# Pairing with a strand and gripping a loop: a nanobody on an AsnC/Lrp-type domain

The surface at stake here is the face and edge of a β-sheet, together with the loop that follows one of its strands. Greasy side chains line the middle, polar and charged groups sit around them, and the exposed strand offers backbone groups for pairing. The target is a transcription regulator AsnC/Lrp ligand binding domain-containing protein from unclassified Nitrososphaerota, and the binder is a nanobody. Structures and outcomes alike were computed from modelled complexes, not measured, so whether any of these designs really binds is unknown.

Target sequence: MSKAFVLLNCDIGSHDTIIDELLTFKGVSYAHKTHGVYDIIVMLELSSQQELRIGIEKIRRMDALRSSLTLIVTKE

Starting nanobody: QVQLQESGGGLVQPGGSLRLSCAASGDTSGIFMVGWYRQAPGHQRELVAVKLRSGETFYTESVKGRFTISRDNARKMVYLQMNSLKPEDTAVYYCNALVRDLRVGSNYYYDYWGQGTQVTVSS

Residues are numbered sequentially along each chain, not by an antibody scheme. On the target, F5, L7, L71 and V73 form the greasy centre, K3 and E76 bring charge, and T34 to Y38 make up the loop. In the starting model, the binder's CDR3 ran along the target strand containing I72 and T74, its CDR2 reached the loop, and its CDR1 covered F5 and L71. Each candidate below was built on the working design of the moment.

## 1. M33G

M33 sits in CDR1, where its side chain packed against the target's F5. This swap removed the side chain altogether. The candidate was predicted to bind about as well as the starting nanobody, which stayed the working design. G33 had no steady contact with the target, and Y112 lost its contacts with E76, while E56 gained one with Y38. The M33 contact may simply contribute little.

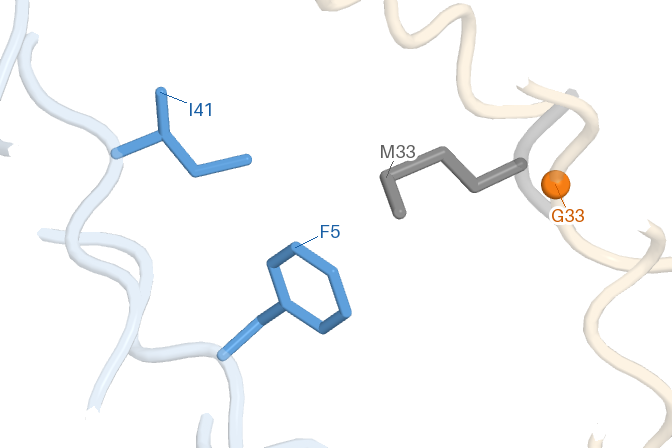
Close-up of M33G, with the old side chain in gray, the new one in orange and the target's F5 and I41 in blue. These views use one predicted model apiece and draw its polar contacts as dashes; the description keeps to bonds found in a majority of the models.

## 2. Y110R

Y110, in CDR3, lay over the target's T74, K75 and E76. The swap traded its aromatic ring for a long positive chain. Predicted binding was level with the working design, which was kept. R110 formed a salt bridge with E76, but the contacts with T74 and K75 went, and binder residue R45 came close to K3, another positive charge. Those gains and losses may roughly cancel.

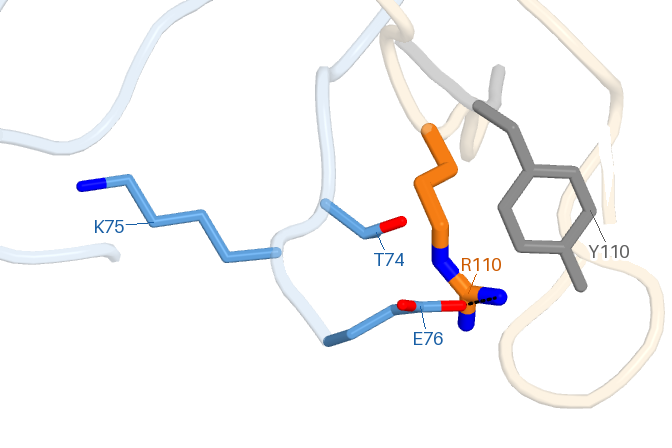
Close-up of Y110R beside target residues T74, K75 and E76.

## 3. N107Y

N107 is a CDR3 residue whose backbone paired with the backbone of the target's I72. The swap put a large aromatic side chain there. No real change in binding was predicted, and the working design stayed as it was. Y107 kept the backbone pairing and added packing on L69. That extra contact, probably near the rim, seems to have been worth little.

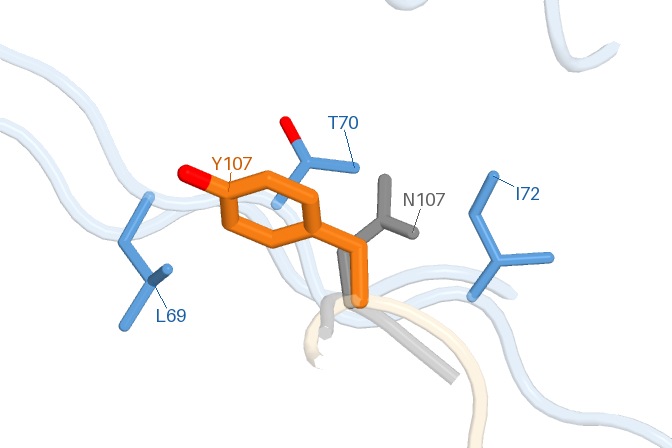
Close-up of N107Y beside target residues L69, T70 and I72.

## 4. F32M + V50I + Y109R

Three swaps came together. F32 in CDR1 packed on the target's L71; V50 in CDR2 made only a marginal contact with I41; Y109 in CDR3 also covered L71, while its backbone paired with I72 and T74. The candidate was expected to be a weaker binder, and it was dropped. The model gave no reliable placement for the new side chains. Putting a charge where Y109 met greasy L71 is a plausible cause, but the three swaps cannot be separated.

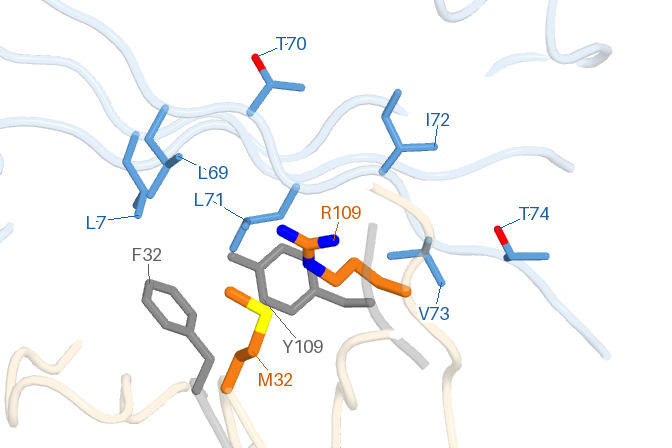
Close-up of Y109R and F32M beside target residues L7, L69, T70, L71, I72, V73 and T74.

## 5. E56D

E56, in CDR2, reached the target's loop, touching T34 through V37 and hydrogen-bonding through its side chain to the backbone of V37 and Y38. The swap kept the negative charge but shortened the side chain by one carbon. The modelled interface improved, and E56D was carried forward. D56 kept both backbone hydrogen bonds and gave up only the contact with T34, while neighbouring T57 gained backbone pairing with H35. The shorter acid may let CDR2 settle closer to the loop.

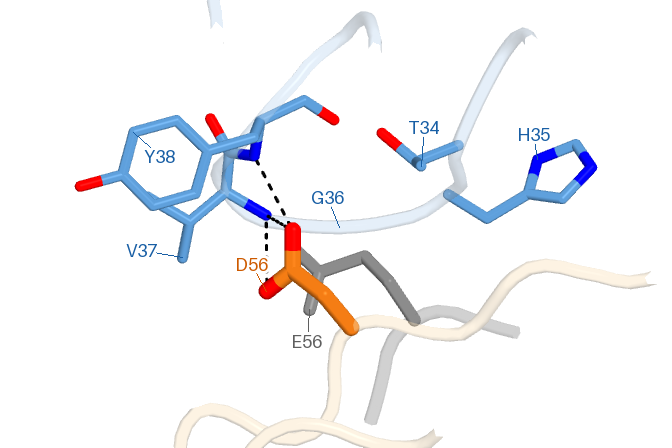
Close-up of E56D beside target residues T34, H35, G36, V37 and Y38.

## 6. Y108Q

In the new working design, Y108 of CDR3 hydrogen-bonded to the target's R53 and packed on I72 and T74. The swap replaced the ring with a smaller polar side chain. This candidate was predicted to bind less well, so Y108 stayed. Q108 still touched I72 but lost both R53 and T74. Its smaller size probably left this patch less well covered.

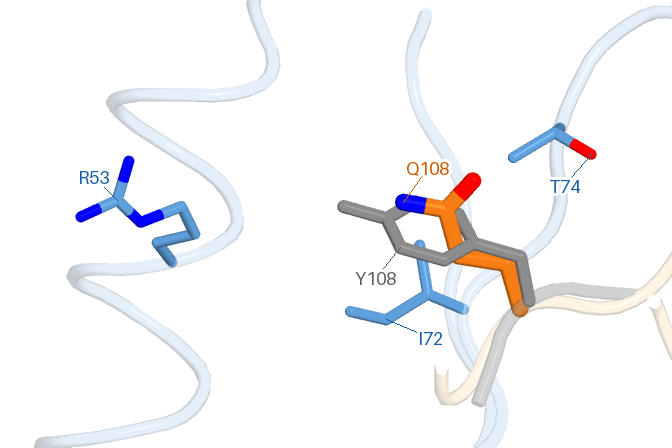
Close-up of Y108Q beside target residues R53, I72 and T74.

## 7. L52D + S54D + N107K

This candidate changed two CDR2 positions and one in CDR3. L52 packed on the target's L7, S54 lay at the fringe near V37, and N107 took part in backbone pairing with I72. Predicted binding fell sharply, and none of the three was kept. No dependable interface was modelled. An acid in place of L52 would set a charge against greasy L7, a likely problem, though the trial does not isolate it.

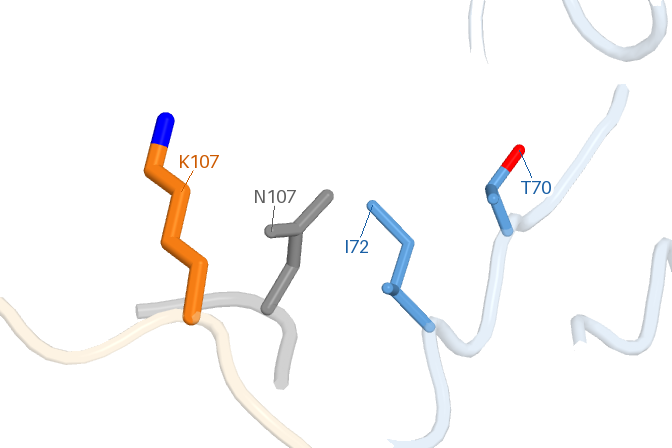
Close-up of N107K, laid onto the earlier design's pose, beside target residues T70 and I72.

## 8. L98F

L98, in CDR3, packed on the target's F5 and V73 in the greasy centre. The swap stayed hydrophobic but introduced a bulkier, flat ring. The modelled interface deteriorated severely, and the working design was retained. The new side chain could not be placed with confidence, so there are no contacts to compare. A likely reading is that the space here is too tight for the added bulk.

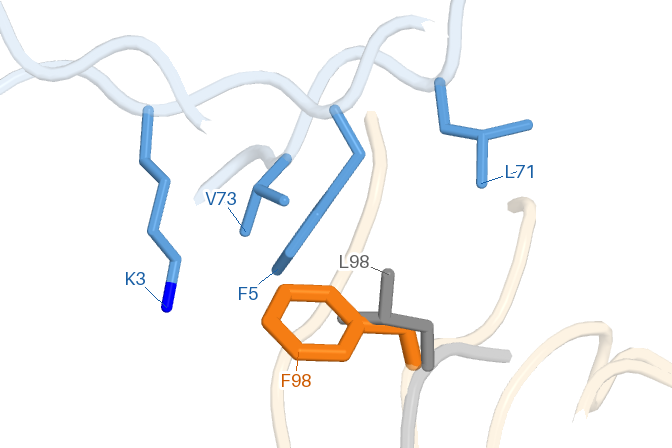
Close-up of L98F, laid onto the earlier design's pose, beside target residues K3, F5, L71 and V73.

## 9. F58L + N107R + Y108F

F58 in CDR2 packed on the target's H32 and I41; N107 contributed backbone pairing with I72; Y108 bonded to R53 and covered I72 and T74. All three changed at once. The result was expected to be a weaker binder, and the working design did not move. L58 kept its neighbours and added T34, and F108 kept its packing but, having no hydroxyl, lost the bond to R53. R107 was left with only a marginal contact with I72, without the steady backbone pairing. Which loss mattered most cannot be told.

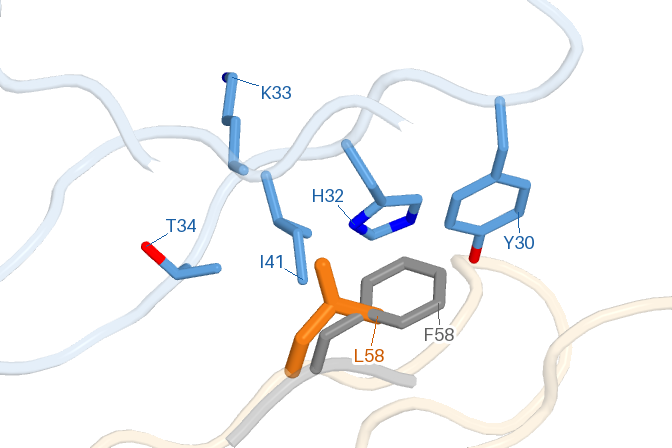
Close-up of F58L beside target residues Y30, H32, K33, T34 and I41.

## 10. D111R

D111, near the end of CDR3, formed a salt bridge with the target's K3 and packed on V73. The swap reversed its charge. Predicted binding dropped by a wide margin, and D111 was kept. The model offered no trustworthy position for R111. Two positive charges facing each other, where opposite ones had paired, would be expected to repel.

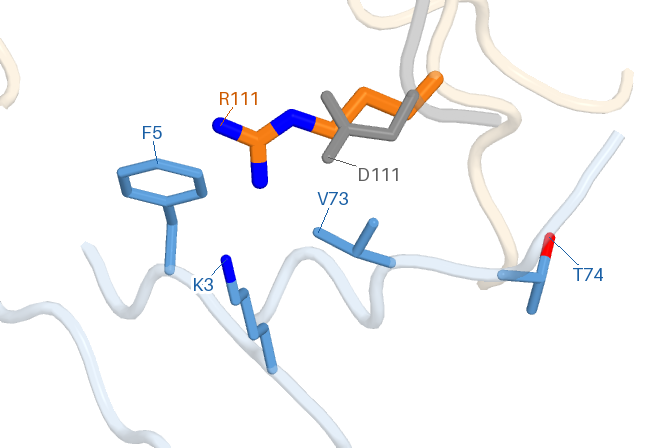
Close-up of D111R beside target residues K3, F5, V73 and T74.

## 11. N107E + Y110N + D111E

Three CDR3 positions changed together: N107, with its backbone pairing to I72; Y110, which packed on T74, K75 and E76; and D111, the partner of K3. The candidate was expected to be a stronger binder and became the working design. E107 kept the pairing and added a salt bridge with the target's R60, N110 hydrogen-bonded to T74, and E111 preserved the contacts with K3 and V73. Complementary charge may have helped, but no single swap can take the credit.

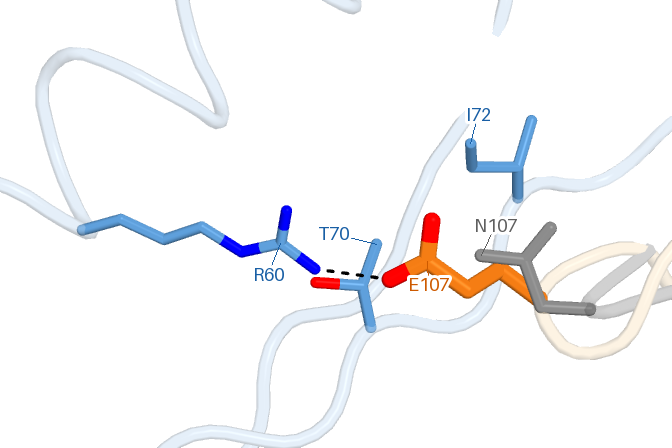
Close-up of N107E beside target residues R60, T70 and I72.

## 12. F58S

F58 still packed on the target's H32 and I41 from CDR2. This swap exchanged the large ring for a small hydroxyl side chain. The gain in predicted binding was large, and F58S was carried forward. S58 hydrogen-bonded to Y30 and to the backbone of K33, and touched T34. Elsewhere, binder residue Y37 picked up a hydrogen bond to K3, and Y37 and L47 both packed on M43, while F32 lost L69. A small polar group probably suits this spot better than a bulky greasy one.

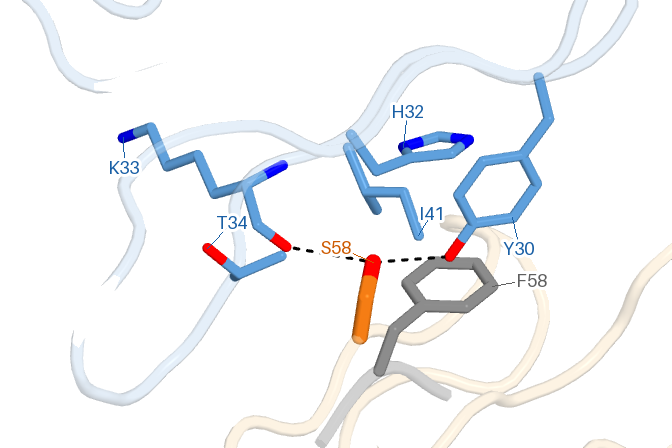
Close-up of F58S beside target residues Y30, H32, K33, T34 and I41.

## 13. Y108H

Y108 was again the site, with its hydrogen bond to R53 and its packing on I72 and T74. Histidine is smaller but still a ring. The candidate was predicted to match the working design, which was left unchanged. H108 lost the bond to R53 but kept both packing contacts, which suggests that the packing counts for more.

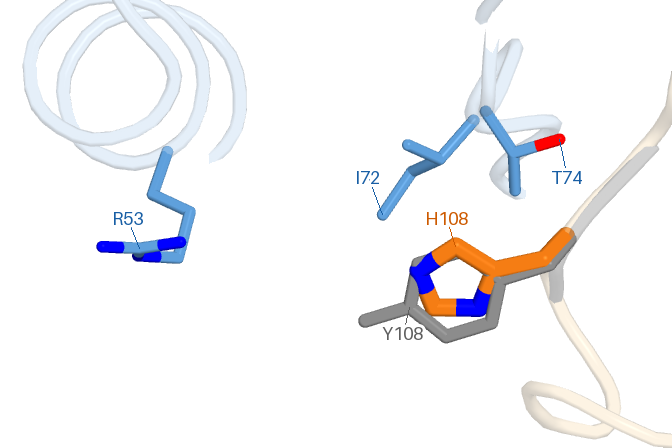
Close-up of Y108H beside target residues R53, I72 and T74.

## 14. S58D

S58 now held hydrogen bonds to Y30 and to the backbone of K33. The swap put a negatively charged side chain in its place. Predicted binding fell steeply, and S58 remained. D58 bonded to Y30 and H32 and touched I41, but the bond to K33's backbone and the contact with T34 were gone, as was Y37's packing on M43. These contacts do not fully explain so large a drop; the cost of burying a charge may be part of it.

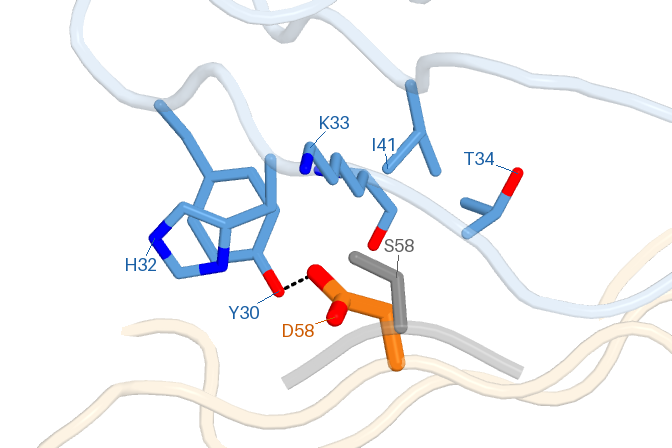
Close-up of S58D beside target residues Y30, H32, K33, T34 and I41.

## 15. Y108R

This swap gave position 108, with its R53, I72 and T74 contacts, a long positive side chain. Predicted binding was essentially unchanged, and Y108 was kept. R108 sat near R53, a like charge, yet still packed on I72 and T74. That retained packing may have offset the unfavourable pairing.

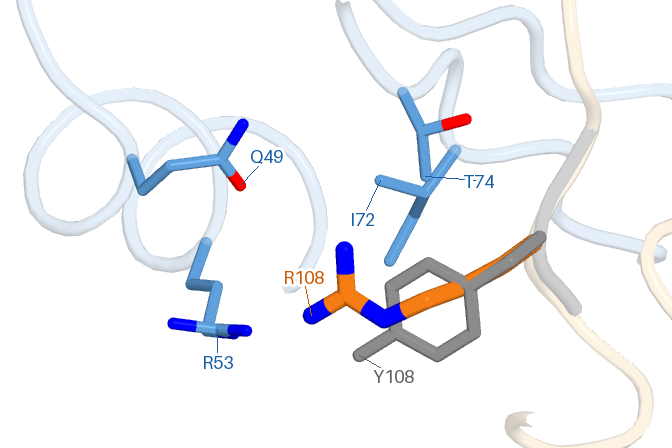
Close-up of Y108R beside target residues Q49, R53, I72 and T74.

## 16. D56E + S58F + E107S

D56 gripped the loop backbone at V37 and Y38, S58 bonded to Y30 and K33, and E107 paired through its backbone with I72. All three were replaced together. The modelled interface became far worse, and the working design stood. E56 touched only V37, F58 packed on L7, T34 and I41 without hydrogen bonds, and S107 kept the backbone pairing. The whole binder also shifted, and Y37 lost K3 and M43. The lost CDR2 hydrogen bonds are a reasonable suspect, though the swaps were not tested apart.

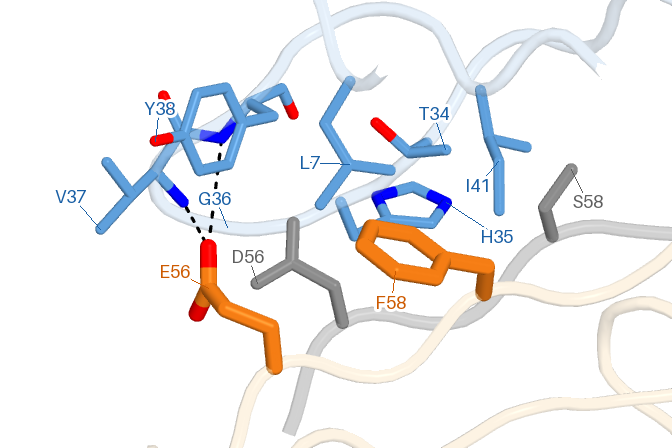
Close-up of S58F and D56E beside target residues L7, T34, H35, G36, V37, Y38 and I41.

## 17. M33R

M33 still packed on F5 from CDR1. The swap put a long, positively charged side chain there. The candidate was expected to be a much weaker binder, and M33 was kept. Its interface could not be modelled reliably. A charge held against greasy F5 is the likely trouble.

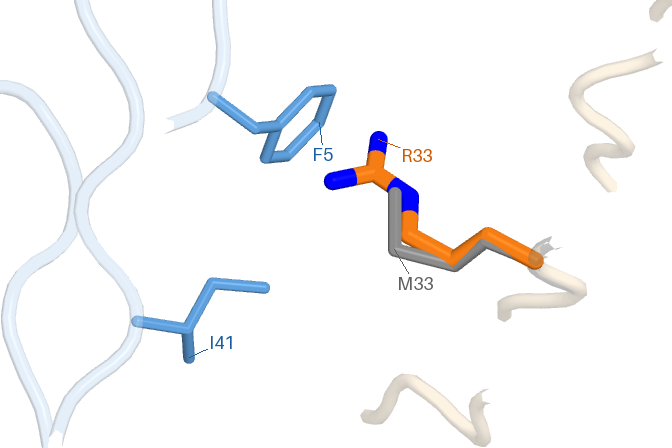
Close-up of M33R, laid onto the earlier design's pose, beside target residues F5 and I41.

## The best design and what this target wants

The best design overall was the one that F58S produced. It carries E56D, F58S, N107E, Y110N and D111E, and is predicted to bind far more strongly than the starting nanobody.

Final nanobody: QVQLQESGGGLVQPGGSLRLSCAASGDTSGIFMVGWYRQAPGHQRELVAVKLRSGDTSYTESVKGRFTISRDNARKMVYLQMNSLKPEDTAVYYCNALVRDLRVGSEYYNEYWGQGTQVTVSS

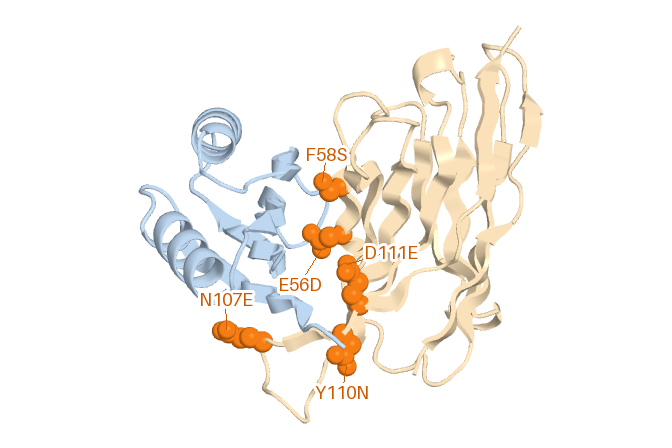
The whole final complex, with the target in pale blue, the binder in pale orange and the side chains that differ from the start as orange spheres.

The predictions favor a binder that pairs with the target strand around I72 and T74 through its CDR3 backbone, and fills the greasy centre with side chains of the right size. At position 98, leucine suits F5 and V73, and the bulkier phenylalanine is best avoided. Position 33 tolerates losing its side chain but not gaining a positive charge.

Position 111 needs an acid to meet K3; aspartate and glutamate both make that contact, and arginine is strongly disfavored. At position 56, a short acid grips the loop backbone well, and aspartate did better than glutamate when tested alone. Position 58 calls for something small, polar and uncharged near Y30 and K33: serine was much better than phenylalanine, and aspartate much worse than serine.

Position 108 is more forgiving, as long as the side chain covers both I72 and T74. Tyrosine, histidine and arginine came out level, while glutamine, which lost T74, did worse. Positions 107 and 110 are less certain. Tyrosine at 107 and arginine at 110 each changed little alone, and the glutamate and asparagine now there arrived together with a third swap. The salt bridge from E107 to R60 is also absent from the final model, so it is not a contact to rely on. Charges facing L7 or L71, from positions 52 and 109, look risky too, but those were tried only in combination.